The binder covers one face of the ribonuclease P protein component from Rickettsia peacockii: mainly the C-terminal helix, with a short loop between two strands beside it and the edge of another helix. This surface mixes charged side chains with aromatic and aliphatic ones.

Target sequence: MSITSLKNQKEFELINKLGKKLHERYFILVIATKLPKIFLESKYNTFLGIKVSRKLSKKAVVRNKIKRRIRHLIRIIVSDSSFKAIKFAMIIIPRKGFEEINFSHLNYELSKVILRNM

The starting binder is a 122-residue nanobody: EVQLVESGGRLVRTGGSLRLSCAASGFNVSTYDFGWFRQAPGKEREVVAAIIPKGDRRWHADSVKGRFTISRDNAKNTVYLQMNSLKPEDTAVYYCAAGKEREDGYVDFEYWGQGTQVTVSS

Predicted complex (target, then binder):
């Protein structure tokens, strides 16, 4: 499989430290392309963390729905052949309005930011 | 004056091919993000392909990957959408749009063409 989740708080902290933090209209993206050995030795190419703030929604059902949408979207994006040769890790933090943007446009905006910063 | 003019939309059979053109005037196509959007009756307008000037990167929506290709010709100041293996669900008005990246990274597609109708028959 080409994509997996960040496993624990230590991995989140490591990617936050190493990654470039990008403040976009509908999300914050932390992306790291210079990865520590633990990620380089993995069979996976993409390491995904998702943080959905309680400020965005106090309802866990809504936050989990947002997480599922993000996982689905990233799986689609990284399945493109242009990404399969590249190891990277990212943390996605959705902002106000994320749920309201249509899927095609969100795909475009997120793909654009990832590609620009690889 | 900034202007985008689409052309090339017509009726084609399922499985057919079609090339849309977007002639730009009043600015250089190499310095703007360009997108092809489509809107079928009763549906939201959706982006199907885009070209990003930084790194000359192209993006295609999952629904059209492998079938549609966005490109540009800087000498002719024109952006193209090559559409292959057309399906009835590709029937829509197709719009060319141009925009620049805002300070927050979002591309605001500010300029729009009039649209060109593409119809794919069974």
């Amino acid at each position: 499989m080409s994509i997996t989740s960040l496993k624990n708080q230590k991995e989140f902290e490591l990617i936050n430290k190493l990654g470039k933090k990008l403040h976009e209209r509908y999300f914050i993206l932390v992306i790291a392309t210079k990865l520590p050995k633990i990620f380089l030795e993995s069979k996976y190419n993409t390491f995904l963390g998702i943080k959905v703030s309680r400020k965005l929604s106090k309802k866990a059902v809504v936050r989990n729905k947002i997480k599922r949408r993000i996982r689905h979207l990233i799986r689609i994006i990284v399945s493109d052949s242009s990404f399969k040769a590249i190891k990277f890790a990212m943390i996605i933090i959705p902002r106000k309005g994320f749920e309201e943007i249509n899927f095609s446009h969100l795909n475009y905006e997120l793909s654009k930011v990832i590609l620009r910063n690889m | 004056e900034v202007q985008l003019v689409e052309s090339g939309g017509r009726l084609v059979r399922t499985g057919g091919s079609l090339r849309l053109s977007c002639a730009a005037s009043g600015f250089n196509v190499s310095t703007y993000d360009f997108g092809w959007f489509r809107q079928a009756p009763g549906k939201e307008r959706e982006v199907v392909a885009a070209i990003i000037p930084k790194g000359d990167r192209r993006w295609h929506a999952d629904s059209v990957k492998g079938r549609f290709t966005i490109s540009r010709d800087n000498a002719k100041n024109t952006v193209y959408l090559q559409m292959n293996s057309l399906k009835p669900e590709d029937t829509a008005v197709y719009y060319c749009a141009a925009g620049k990246e805002r300070e927050d990274g979002y591309v605001d597609f500010e300029y729009w063409g009039q649209g060109t109708q593409v119809t794919v028959s069974s």

All structures and binding effects here are computed, not measured. Numbering is sequential along each chain rather than by an antibody scheme. Each design alters the incumbent, the best binder so far, and its changes carry forward only if it takes that place.

## Design 1: E101W/V107R

The predicted interface for E101W/V107R is far worse than that of the incumbent. In the binder's CDR3, Glu101 forms a salt bridge with target Arg116, and Val107 rests against target Lys112. The variant has no reliable pose. Removing an acid and adding a base beside two positive residues plausibly hurts, though neither change is isolated.

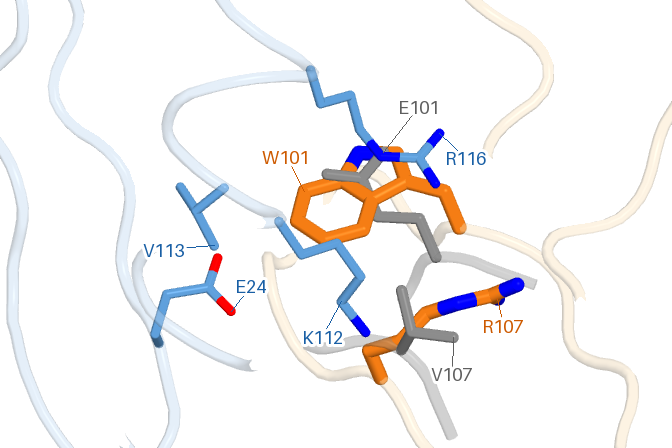
E101W/V107R near target Glu24, Lys112, Val113 and Arg116, with old side chains gray, new ones orange and target residues blue. The close-ups each come from a single predicted structure, whose polar contacts are dashed; a bond that most other predictions lack is treated as absent in the text.

## Design 2: R57F/G99D

R57F/G99D is expected to have essentially no effect on affinity, so the incumbent stays. In CDR2, Arg57 hydrogen-bonds to the backbone of target Leu115, whereas Phe57 lies against target Ser82, Phe83, Ser111 and Leu115. Binder position 99 makes no lasting contact either way. Polar contacts elsewhere are both gained and lost, and may cancel.

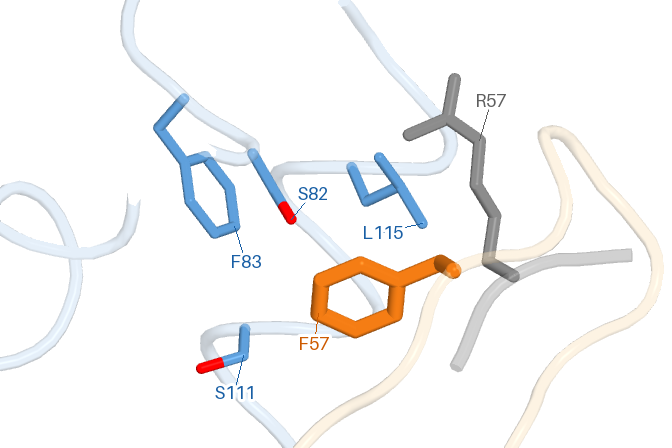
R57F beside target Ser82, Phe83, Ser111 and Leu115.

## Design 3: D104T/Y106W

With D104T/Y106W, the binder is predicted to rank above the incumbent, and replaces it. Binder Asp104 pairs with target Arg25; Thr104 instead touches target Leu22 and hydrogen-bonds to Glu24 and Asn117. Binder Tyr106 lies on target Arg25, Tyr26, His105 and Glu109, while Trp106 keeps Glu109 and reaches Phe27, Ile101, Leu106 and Val113. The larger ring probably buries more hydrophobic surface between loop and helix, but the gain belongs to the pair.

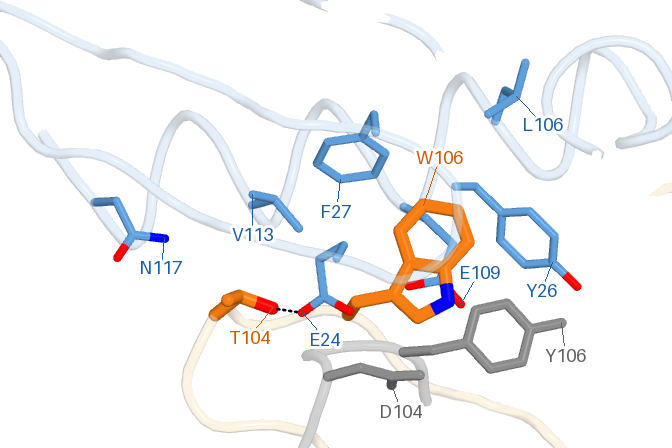
D104T/Y106W among target Glu24, Tyr26, Phe27, Leu106, Glu109, Val113 and Asn117.

## Design 4: K54I/G105Y

Relative to the incumbent, K54I/G105Y seems to disfavor complex formation in the model. Binder Gly105 offers only a backbone hydrogen bond to target Lys112. Tyr105 keeps it and adds contacts with target Glu24, Val113, Arg116 and Asn117. In CDR2, Lys54 has no stable partner and Ile54 only grazes target Arg116. Binder Arg102 loses its salt bridge to target Glu24, but the contacts do not clearly explain the decline.

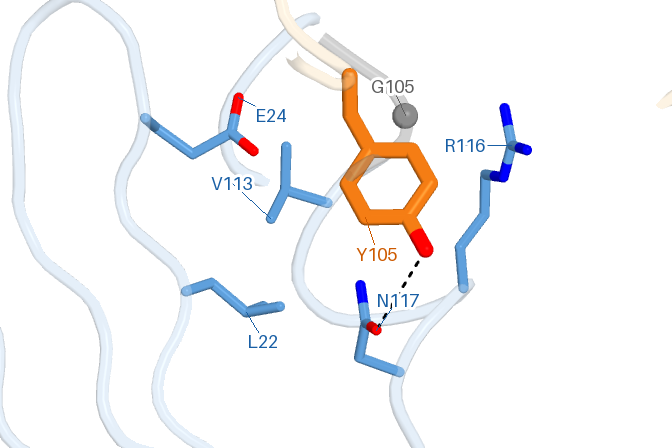
G105Y beside target Leu22, Glu24, Val113, Arg116 and Asn117.

## Design 5: E101D/W106Q

The E101D/W106Q variant is predicted to bind far worse than the incumbent, and no convincing complex emerges. Binder Asp101 has less reach than glutamate toward target Arg116, and glutamine is a small, polar substitute for Trp106 against target Phe27, Ile101 and Leu106. Either could be responsible.

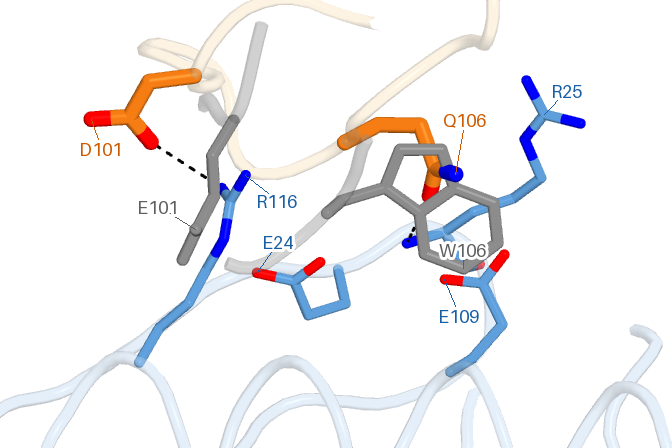
E101D/W106Q near target Glu24, Arg25, Glu109 and Arg116.

## Design 6: R57Y/G105Y

The computed interface for R57Y/G105Y is better than the incumbent's, and both changes carry forward. Binder Arg57 has no lasting contact by now, whereas Tyr57 lies along target Ser111, Lys112 and Leu115, and nearby binder Trp59 regains its hydrogen bond to target Asn107. Binder Tyr105 spans loop and helix just as in design 4. The opposite outcomes therefore point to the partner change: Tyr57 helps, Ile54 hurts, or both.

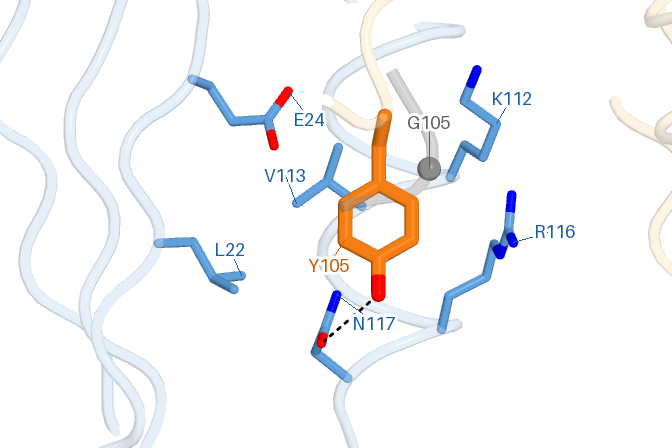
G105Y among target Leu22, Glu24, Lys112, Val113, Arg116 and Asn117.

## Design 7: D33L/Y105M

The expected effect of D33L/Y105M on affinity is strongly detrimental, and the binder cannot be placed reliably. In CDR1, leucine cannot reproduce Asp33's hydrogen bond to target Tyr108 or its salt bridge to Lys112. Binder Met105 lacks the ring that covers target Val113 and Arg116, which may also matter.

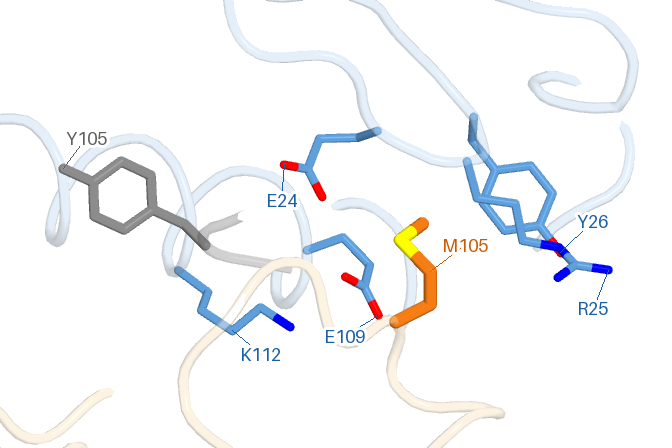
Y105M near target Glu24, Arg25, Tyr26, Glu109 and Lys112.

## Design 8: K100R/V107R

With K100R/V107R, the binder is predicted to rank below the incumbent. Binder Val107 makes backbone hydrogen bonds to target His105 and Glu109; Arg107 holds no contact, and the pose shifts. Binder Arg100 merely brushes target Arg116, where Lys100 has no partner. A long cation at 107 may unseat the CDR3 backbone.

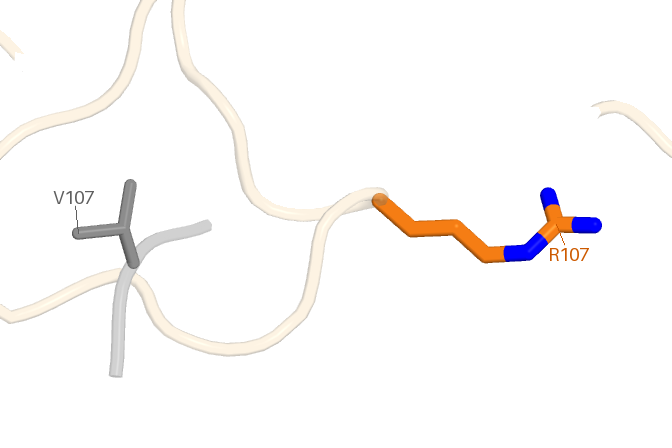
V107R, with no target residue close enough to be drawn.

## Design 9: D33F/I52V

D33F/I52V is predicted to favor complex formation, and this design becomes the incumbent. Binder Phe33 trades the aspartate's polar bonds for packing against target Lys112, whose long aliphatic stem suits a ring. That lysine gains a salt bridge with binder Glu101, perhaps compensating. Binder Ile52 also leans on target Lys112, while the smaller Val52 only skims it and Tyr108, possibly making room for the phenylalanine. An acid at binder position 33 is evidently dispensable here.

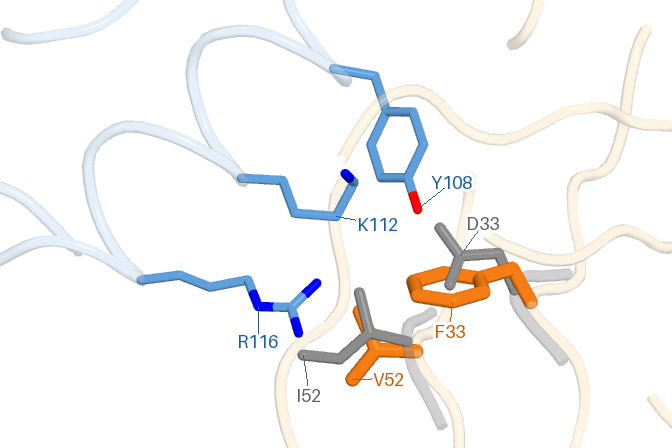
D33F/I52V beside target Tyr108, Lys112 and Arg116.

## Design 10: T104Q/Y105F

In the model, T104Q/Y105F looks like a far worse binder than the incumbent, with no dependable pose. Binder Thr104 and Tyr105 both sit against target Glu24. Glutamine is longer and more flexible than threonine, and phenylalanine removes a hydroxyl from largely polar surroundings. The old contacts alone do not explain so large a drop.

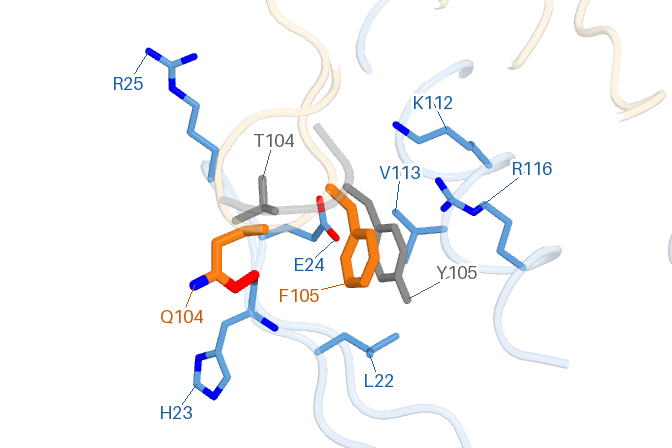
T104Q/Y105F near target Leu22, His23, Glu24, Arg25, Lys112, Val113 and Arg116.

## Design 11: Y105G/W106F

The predicted interface for Y105G/W106F is far poorer than the incumbent's, and its geometry is uncertain. Glycine strips away binder Tyr105's packing on target Glu24, Val113, Arg116 and Asn117. Phenylalanine probably fills less of the space that binder Trp106 occupies by target Phe27, Ile101 and Leu106.

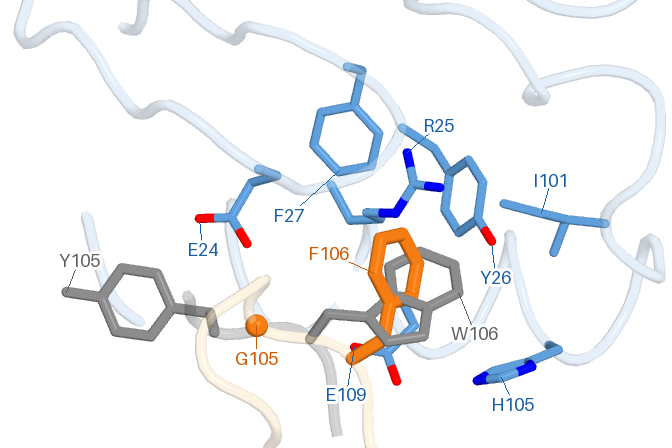
Y105G/W106F near target Glu24, Arg25, Tyr26, Phe27, Ile101, His105 and Glu109.

## Design 12: W106Y/V107I

W106Y/V107I is expected to be very detrimental to affinity, and gives no trustworthy pose. Binder position 106 returns to its smaller starting ring, while isoleucine adds bulk where Val107 fits against target Glu109. Both changes are conservative, which suggests a close fit along this stretch.

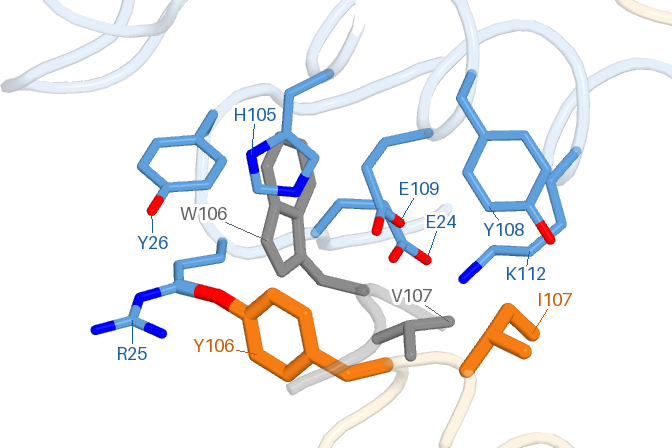
W106Y/V107I near target Glu24, Arg25, Tyr26, His105, Tyr108, Glu109 and Lys112.

## Design 13: V52L/V107E

With V52L/V107E, the modelled binder ranks far below the incumbent and finds no settled pose. Replacing binder Val107 with glutamate would put an acid against target Glu109, a likely repulsion. Leucine at the lightly engaged binder position 52 could also crowd target Tyr108 and Lys112.

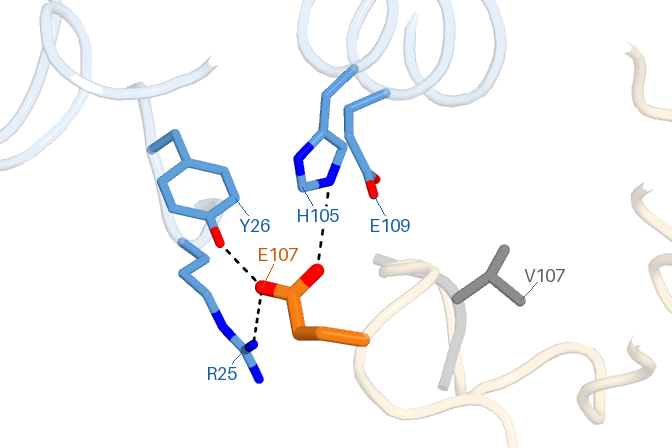
V107E near target Arg25, Tyr26, His105 and Glu109.

## Design 14: Y105G/W106Y

Relative to the incumbent, Y105G/W106Y is predicted to strongly disfavor complex formation, leaving the pose unresolved. The binder loses one ring against target Val113 and Arg116 and shrinks another against Phe27 and Leu106. The starting design docks with these same two residues, so their effect appears to depend on the surrounding changes.

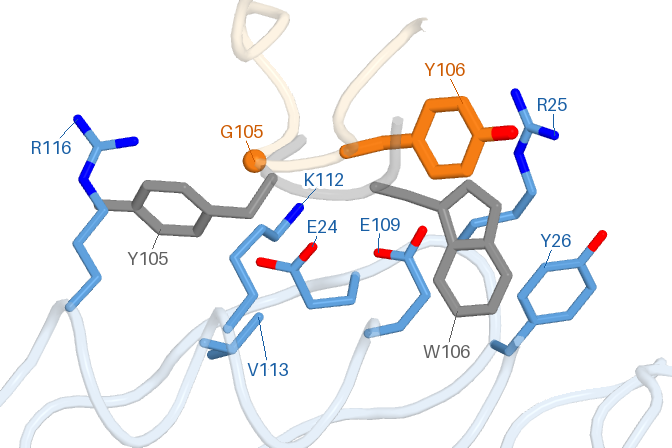
Y105G/W106Y near target Glu24, Arg25, Tyr26, Glu109, Lys112, Val113 and Arg116.

## Design 15: A50Y/V107K

The A50Y/V107K variant is computed to be a much worse binder, with no credible placement. In CDR2, Ala50 sits directly against target Tyr108, where a tyrosine may not fit. Lysine in place of binder Val107 could in principle pair with target Glu109, but any such benefit fails to rescue the design.

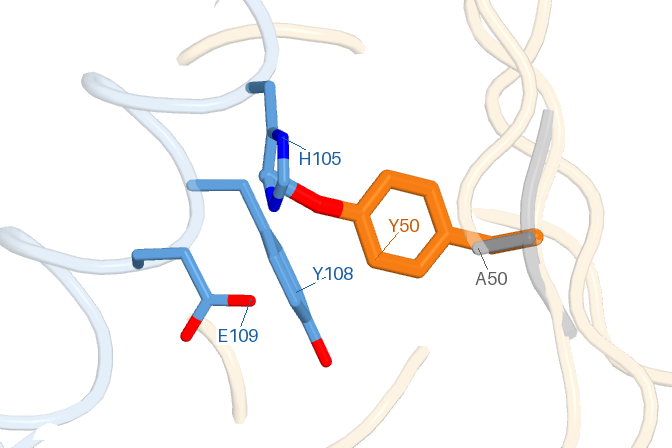
A50Y near target His105, Tyr108 and Glu109.

## Design 16: T104D/W106Y

The modelled interface for T104D/W106Y is far worse than the incumbent's, and no clear pose results. This reverses design 3. Aspartate may be repelled where binder Thr104 meets target Glu24, and tyrosine probably gives up the indole's reach to target Phe27, Ile101 and Leu106.

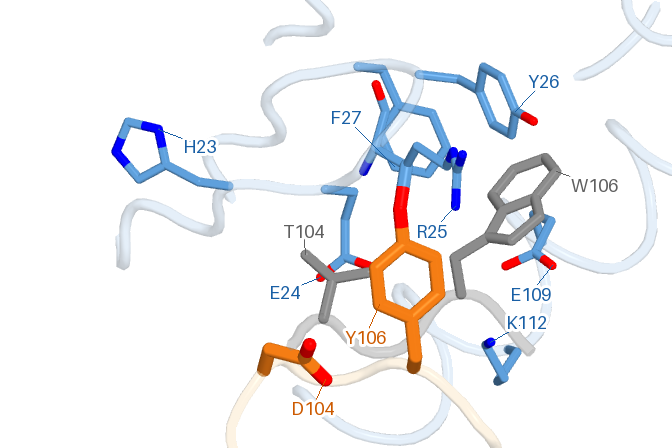
T104D/W106Y near target His23, Glu24, Arg25, Tyr26, Phe27, Glu109 and Lys112.

## Design 17: D108E/F109Q

The predicted effect of D108E/F109Q on affinity is severely detrimental, with no well-defined complex. Binder Asp108 forms a salt bridge with target Arg25, and binder Phe109 rests on target Tyr108. Glutamate keeps the charge but alters the spacing, and glutamine forfeits ring-to-ring packing; either may contribute.

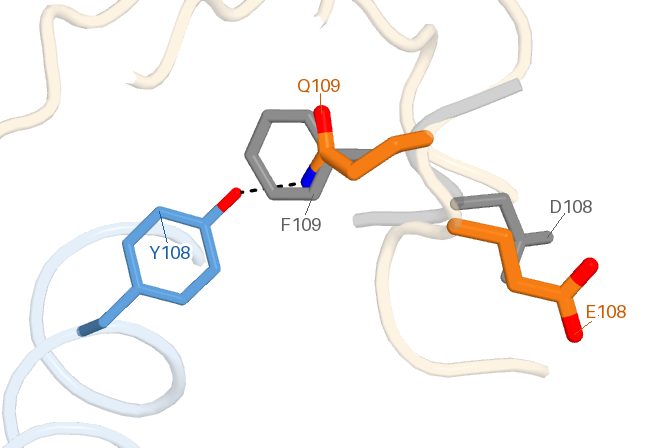
D108E/F109Q near target Tyr108.

## What the target wants

The best overall is design 9, carrying D33F/I52V/R57Y/D104T/G105Y/Y106W and predicted to bind far better than the start.

Its sequence: EVQLVESGGRLVRTGGSLRLSCAASGFNVSTYFFGWFRQAPGKEREVVAAIVPKGDYRWHADSVKGRFTISRDNAKNTVYLQMNSLKPEDTAVYYCAAGKERETYWVDFEYWGQGTQVTVSS

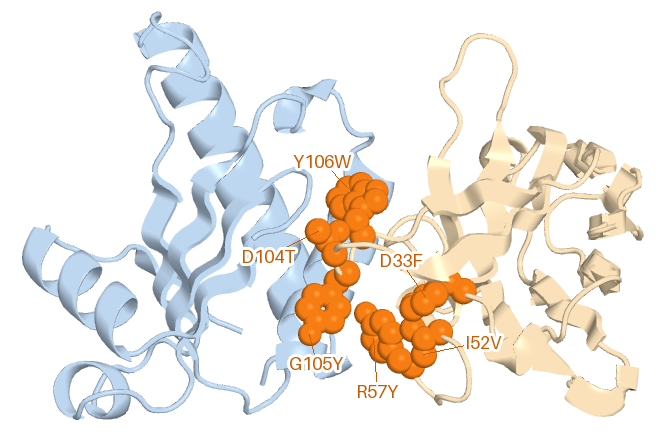
The final complex, with the target pale blue, the binder pale orange and the changed side chains as orange spheres.

Because changes come in pairs, preferences at single positions are inferences. The predictions favor a CDR3 that bridges the target's loop and helix: compact Thr104 by target Glu24, Tyr105 across target Val113 and Arg116, Trp106 against target Phe27, Ile101 and Leu106, and small Val107 on target Glu109. Binder acids Glu101 and Asp108 meet the flanking positive charges.

Along the helix, the predictions favor aromatic packing, with binder Phe33 and Tyr57 on target Lys112, and binder Trp59 and Phe109 on target Tyr108. Binder positions 50 and 52 stay small. The predictions disfavor every design that replaces binder Trp106 or Tyr105, puts charge or bulk at 107, alters Glu101, or changes Asp108 and Phe109 together, even when the substitutions look conservative.